Q: What surface does this minibinder cover? The target is a DUF5615 domain-containing protein from Halobacteria.

Target: MAYRLILDENVEHEVLHRLENYGHDVEHIDFATELGKGTDDRPIARYSQESDRIIVTYDDDFALELGDDDYRAAFYFADATLSAKQVADVIHRVSQVYAQEEVDGLEYVGTEWL

Starting binder: NKKEMKKAMKMMKILIKMIFKLIEAGDESLQELLEMLKKLLKEYRKKYLELHLEKLRKKRKRKKNKNGGKKKKKQ

This is the structural model for those sequences.
């Protein structure tokens, strides 16, 4: 099942390309005109709701500071040492079980999906 | 515990994949079981997140104390 995603500034561009190769619709904050000017979590959070995109992030502020009503949904990776391949593969494995509309809130994800 | 929860979630993912294939092969009776397993997996993932959040909160608290936080919050 295809996802609509928006990658945080700390997520590698290789992740974007790998997810696109899987058939997902992916944006990266670096290439979004409005969002590429800042690193503030709030612009990406609001944009995720407006665009119906799931955030991909390493930033634990989504777990500790933001609430579920502040963004559409997020895949949060606590281990930022994962390779871009691992990150993309994890997200793709989740898409084989849950459709986009079944993903809500914060999803704490990692290599347990592999 | 966290380790046992990871094992249970891994087994649920395997079962879900097998059930998807059986439904594709025409076993319609498994649709309710599939939805139940997907819901159960979501419940386990929420609990797994809660355990991680507790760990993160404790880690920030220890870091705060290690920095010798002599600031006293006026009670």
């Amino acid at each position: 099942m295809a996802y609509r995603l928006i990658l945080d500034e700390n997520v590698e561009h290789e992740v974007l390309h790998r997810l696109e190769n899987y058939g997902h619709d992916v944006e990266h904050i670096d290439f979004a005109t409005e969002l590429g000017k800042g690193t503030d979590d709030r612009p990406i959070a609001r944009y995720s709701q407006e665009s119906d995109r799931i955030i991909v992030t390493y930033d634990d502020d989504f777990a500790l500071e933001l609430g579920d009503d502040d963004y559409r949904a997020a895949f949060y990776f606590a281990d930022a040492t994962l390779s871009a391949k691992q990150v993309a593969d994890v997200i793709h494995r989740v898409s084989q079980v849950y459709a986009q509309e079944e993903v809500d809130g914060l999803e704490y994800v990692g290599t347990e999906w592999l | 515990n966290k380790k046992e929860m990871k094992k249970a979630m891994k087994m649920m993912k395997i079962l879900i994949k097998m059930i998807f294939k059986l439904i594709e092969a025409g076993d319609e009776s498994l649709q309710e079981l599939l939805e139940m397993l997907k819901k159960l997996l979501k419940e386990y993932r929420k609990k797994y997140l809660e355990l991680h959040l507790e760990k993160l909160r404790k880690k920030r608290k220890r870091k705060k104390n290690k920095n010798g936080g002599k600031k006293k919050k006026k009670q």

A: It covers a hydrophobic stretch formed by target Val97, Tyr98, Tyr108 and Trp113, bordered by acidic residues, and reaches across to target Leu64. The binder's second helix spans this surface, with the first alongside. All structures and changes in binding here come from computation, not measurement. Each round alters the reference, the best binder so far.

Q: What comes of lysine 17 to phenylalanine with lysine 61 to arginine?

A: Computed binding holds about level, so neither is kept. Binder Lys17 lies near the similarly charged target Arg93, whereas Phe17 rests against target Val97. Position 61 has no lasting contact either way. The contacts don't explain why this brings no gain.

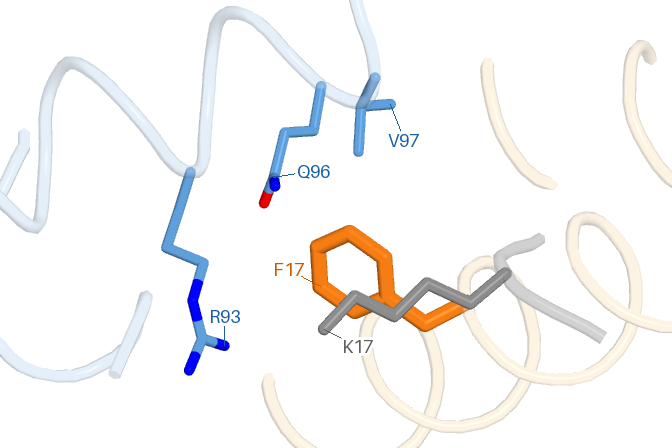
Lysine 17 to phenylalanine, with the old side chain gray, the new one orange, and target Arg93, Gln96 and Val97 blue. Only one of the repeated predictions is pictured each time, with dashes for its possible hydrogen bonds; the discussion ignores those that don't recur across predictions.

Q: And phenylalanine 20 to glycine with leucine 53 to phenylalanine?

A: Computed binding goes down sharply. In the reference, Phe20 grazes target Gln96 and Val97, and Leu53 meets target Ala63. The variant cannot be placed reliably. Glycine may loosen the first helix, or the new ring may crowd the interface.

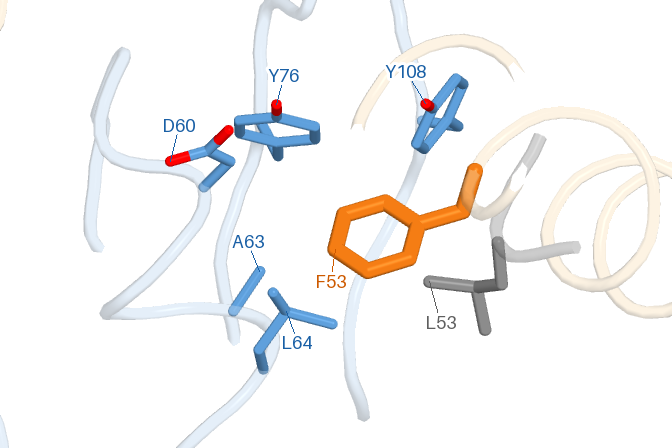
Leucine 53 to phenylalanine, with target Ala63, Leu64 and Tyr76.

Q: What about arginine 45 to tyrosine with tyrosine 48 to isoleucine?

A: Computed binding falls a long way, leaving no dependable bound structure. Binder Arg45 forms salt bridges with target Glu107 and Glu112 and hydrogen-bonds to the backbone of target Tyr108, a residue that binder Tyr48 leans against. Losing the charge pairing or the aromatic packing could be responsible.

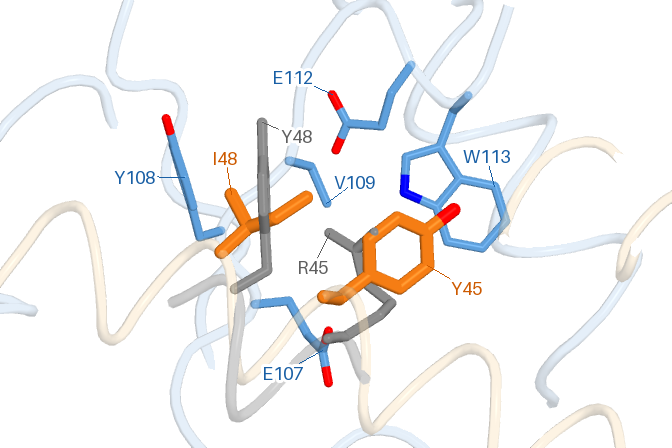
Arginine 45 to tyrosine and tyrosine 48 to isoleucine, overlaid on the reference pose, with target Glu107, Tyr108 and Glu112.

Q: Lysine 42 to leucine, together with leucine 56 to isoleucine?

A: That sends computed binding far down, and the binder's placement becomes uncertain. Its Lys42 lies against target Tyr98 and hydrogen-bonds to the target's Glu102 backbone, which a leucine side chain cannot do. Binder Leu56 touches target Leu64, and isoleucine may suit that helical site less well.

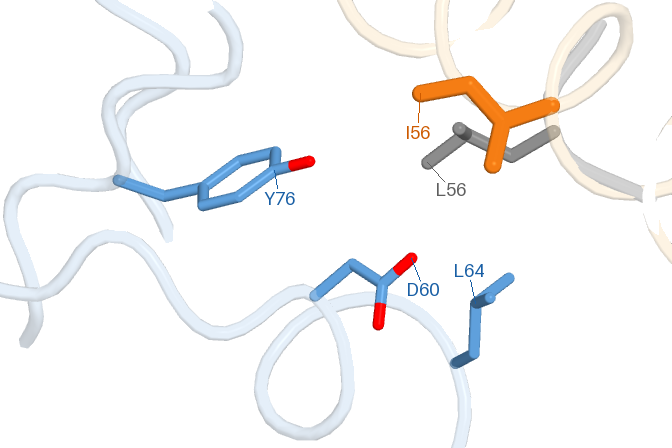
Leucine 56 to isoleucine, overlaid on the reference pose, with target Asp60, Leu64 and Tyr76.

Q: How about lysine 38 to arginine with tyrosine 48 to phenylalanine?

A: Computed binding goes down. Binder Arg38 keeps the salt bridge to target Glu102, but trades packing against target Val97 for a hydrogen bond to its backbone. Binder Phe48 still meets target Tyr108. Such similar contacts leave the drop largely unexplained.

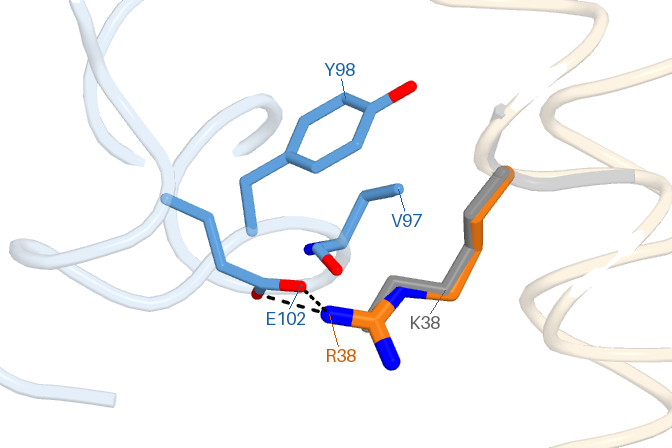
Lysine 38 to arginine, with target Val97, Tyr98 and Glu102.

Q: And lysine 38 to phenylalanine with arginine 60 to methionine?

A: There is a large drop in computed binding, and no trustworthy complex. Binder Lys38 pairs with target Glu102, and binder Arg60 with target Asp60, Asp61 and Glu65. Both replacements remove a positive charge facing acidic surface, a plausible cause.

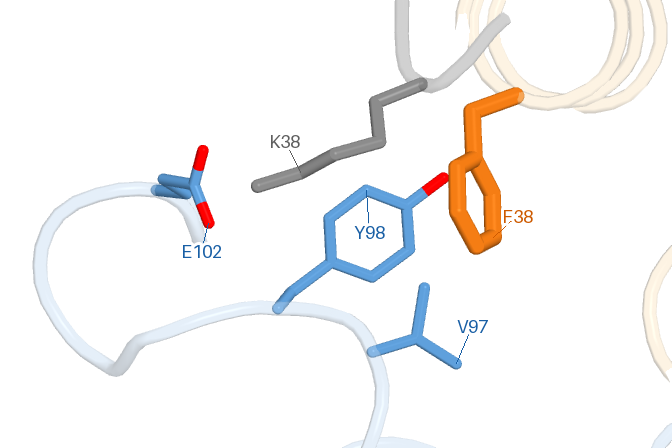
Lysine 38 to phenylalanine, with target Val97, Tyr98 and Glu102.

Q: What does isoleucine 14 to arginine do?

A: Computed binding goes up, and Arg14 enters the reference. Neither side chain at this first-helix position holds a contact with the target, so the effect is presumably indirect. Elsewhere, binder His52, Leu53 and Leu56 gain packing against target Tyr76, Leu64 and Asp60 respectively, while binder Arg60 loses its salt bridge to that aspartate.

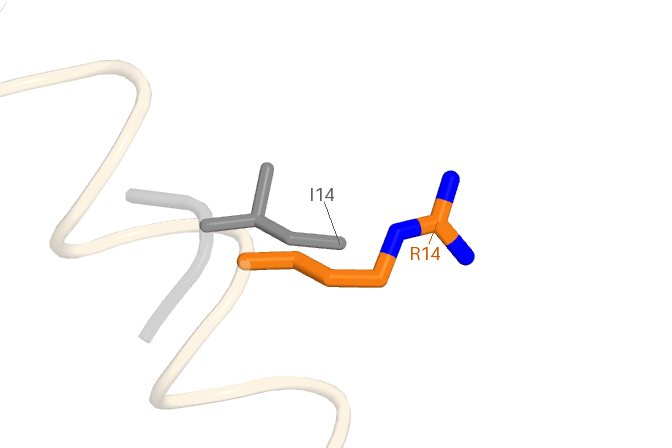
Isoleucine 14 to arginine, with no target residue near enough to draw.

Q: Leucine 53 to tyrosine, with glycine 68 to lysine?

A: Computed binding drops steeply, and the bound arrangement is unclear. Binder Leu53 nestles against target Ala63 and Leu64, while Gly68 has no stable partner. As with phenylalanine earlier, a ring at 53 may be too bulky, though neither round isolates it.

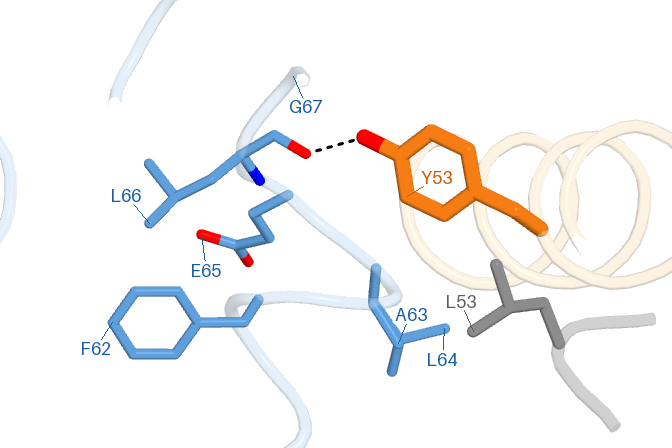
Leucine 53 to tyrosine, with target Ala63, Leu64 and Glu65.

Q: What follows from lysine 38 to tyrosine with lysine 72 to serine?

A: Computed binding goes far down, with no reliable placement. In this reference, Lys38 lies along target Val97 and Tyr98, bonds to the Val97 backbone and pairs with target Glu102. A neutral ring probably cannot do all that. Binder Lys72, in a loop without lasting target contact, seems the less likely cause.

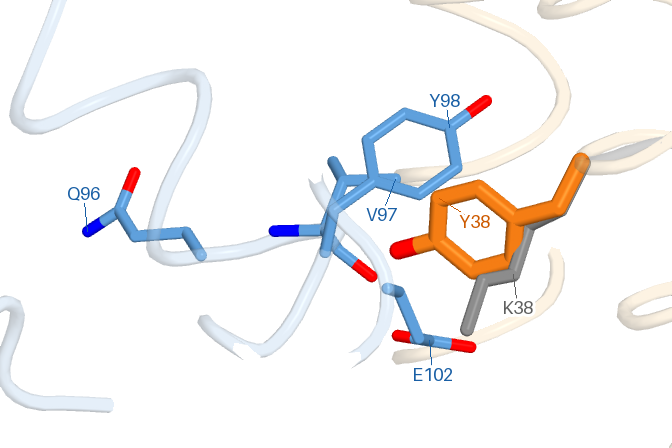
Lysine 38 to tyrosine, overlaid on the reference pose, with target Val97, Tyr98 and Glu102.

Q: And lysine 17 to phenylalanine with leucine 41 to asparagine?

A: Computed binding goes up strongly, and both are carried forward. Binder Phe17 removes a positive charge near target Arg93 and packs against that residue, Gln96 and Val97. Binder Asn41 hydrogen-bonds to target Tyr98, where leucine only packed, and binder Lys42 gains a salt bridge to target Glu107. Since the earlier pair containing Phe17 makes no difference, the gain may owe something to Asn41, or to the combination with Arg14.

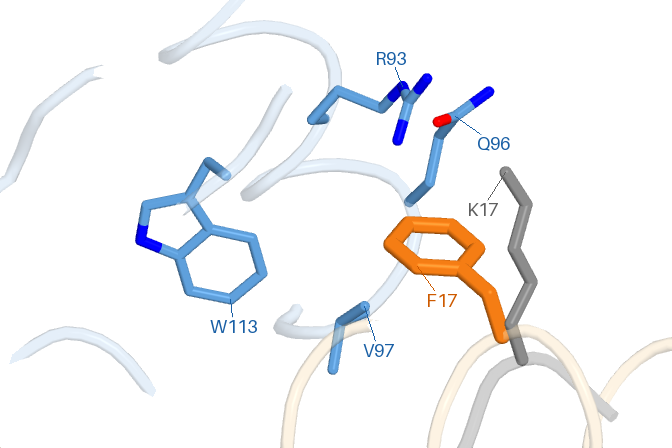
Lysine 17 to phenylalanine, with target Arg93, Gln96, Val97 and Trp113.

Q: What about lysine 42 to tyrosine?

A: This replacement alone takes computed binding far down, and no convincing complex emerges. Tyrosine cannot reproduce the salt bridge to target Glu107 and may miss the target's Glu102 backbone. The site appears to need a slender, positive side chain.

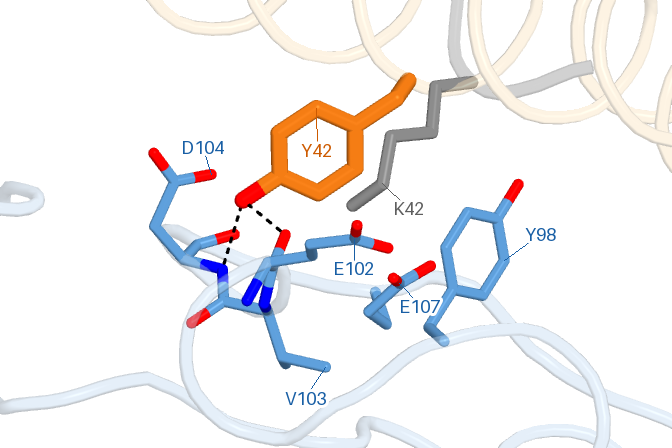
Lysine 42 to tyrosine, with target Tyr98, Glu102 and Glu107.

Q: Lysine 10 to arginine, with lysine 42 to isoleucine?

A: Computed binding falls heavily, and the binder shifts. Its Ile42 still touches target Tyr98 but loses the polar links to target Glu102 and Glu107, suggesting that packing alone is insufficient. Binder Arg10 only brushes target Glu112, where Lys10 rests against it, which may also contribute.

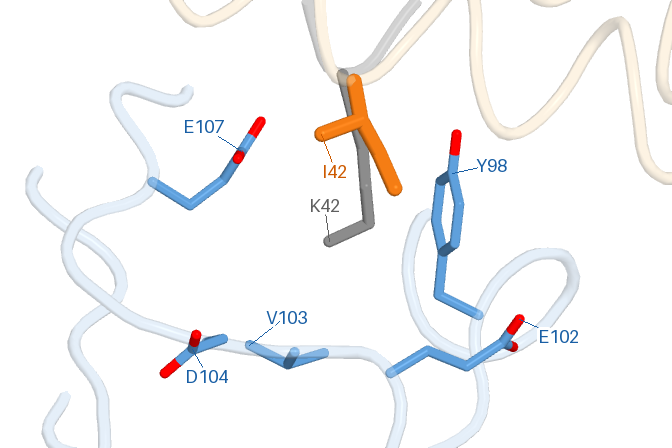
Lysine 42 to isoleucine, with target Tyr98, Glu102 and Glu107.

Q: How does phenylalanine 17 to lysine fare with lysine 38 to arginine?

A: Computed binding goes down by a wide margin. Binder Lys17 gives up the ring's packing against target Arg93, Gln96 and Val97, while Arg38 retains most of lysine's contacts. That points toward Phe17 mattering, but Arg38 also features in an earlier drop and may share the blame.

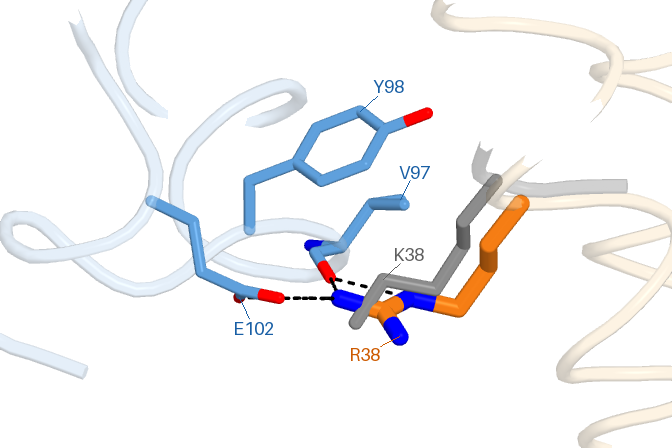
Lysine 38 to arginine, with target Val97, Tyr98 and Glu102.

Q: And lysine 13 to valine with phenylalanine 20 to methionine?

A: Computed binding rises, and both join the reference. Binder Val13 still sits against target Trp113, giving up a hydrogen bond to the target's Leu114 backbone but removing a positive charge near target Arg93. Binder Met20 meets target Val97 just as Phe20 does. Reduced repulsion is a reasonable guess, though either replacement could be responsible.

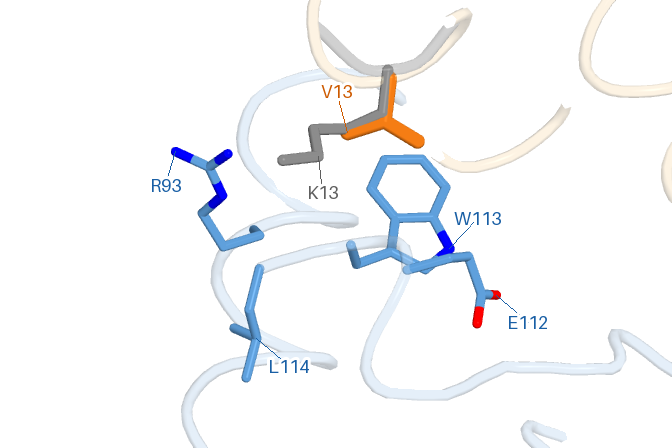
Lysine 13 to valine, with target Arg93, Trp113 and Leu114.

Q: What happens with methionine 5 to isoleucine?

A: Computed binding is essentially unchanged, so the reference stands. Neither side chain at this first-helix position engages the target steadily, and new packing between binder Lys6 and target Glu112 brings no evident benefit.

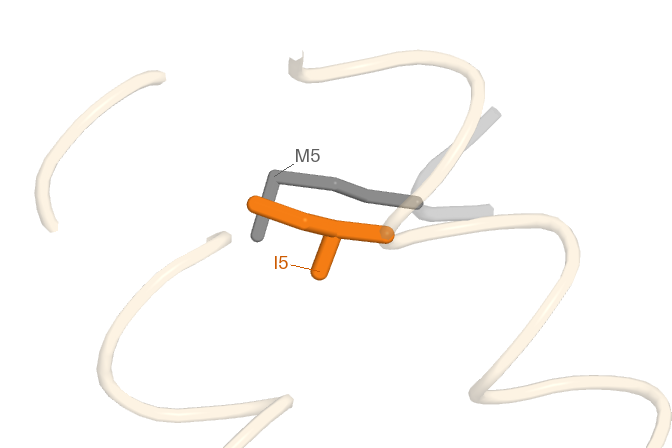
Methionine 5 to isoleucine, with no target residue near enough to draw.

Q: Lysine 10 to alanine, with leucine 37 to alanine?

A: Computed binding stays about the same, and neither is adopted. Binder Ala10 still touches target Glu112, and position 37 has no regular target partner before or after, so both longer side chains seem dispensable.

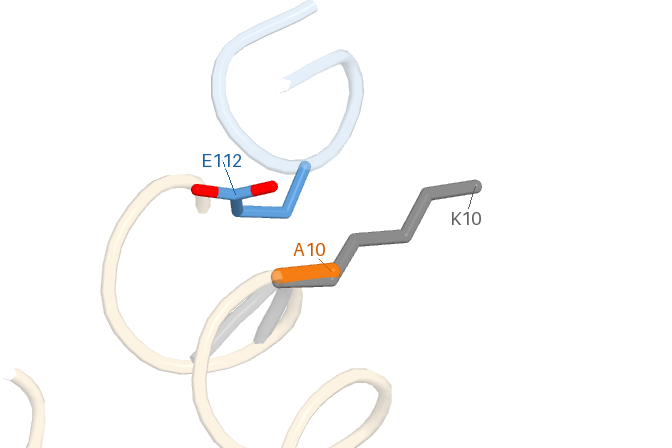
Lysine 10 to alanine, with target Glu112.

Q: Which design comes out best overall?

A: The one combining lysine 13 to valine, isoleucine 14 to arginine, lysine 17 to phenylalanine, phenylalanine 20 to methionine and leucine 41 to asparagine. Its computed binding is far above the starting binder's, and its interface is predicted with confidence.

Final binder: NKKEMKKAMKMMVRLIFMIMKLIEAGDESLQELLEMLKKLNKEYRKKYLELHLEKLRKKRKRKKNKNGGKKKKKQ

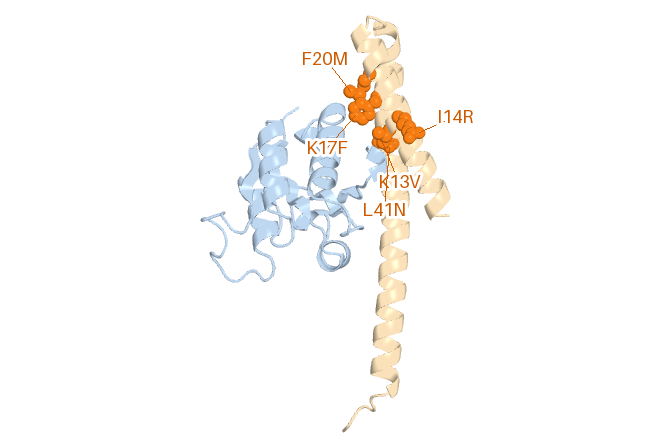
The whole final complex, with the target pale blue, the binder pale orange and side chains that differ from the start as orange spheres.

Q: So what does this target want from a binder?

A: The predictions favor positive side chains along the second helix: Lys38, Lys42 and Arg45, which lie against target Tyr98 or Trp113 while reaching target Glu102, Glu107 and Glu112. The evidence is most direct for Lys42. Nearby, binder Asn41 offers target Tyr98 a hydrogen bond. Farther along, the favored design keeps Tyr48, Leu49 and His52 around target Tyr108, Leu53 and Leu56 against target Leu64, and Arg60 paired with target Asp61.

On the first helix, they favor uncharged, hydrophobic Val13, Ile16, Phe17 and Met20 over target Val97 and Trp113, plus Arg14 outside the contact surface. They argue against positive charge near target Arg93, hydrophobic or aromatic residues at binder position 42, rings at 38, 45 or 53, arginine at 38 and glycine at 20, although most of these warnings rest on paired replacements.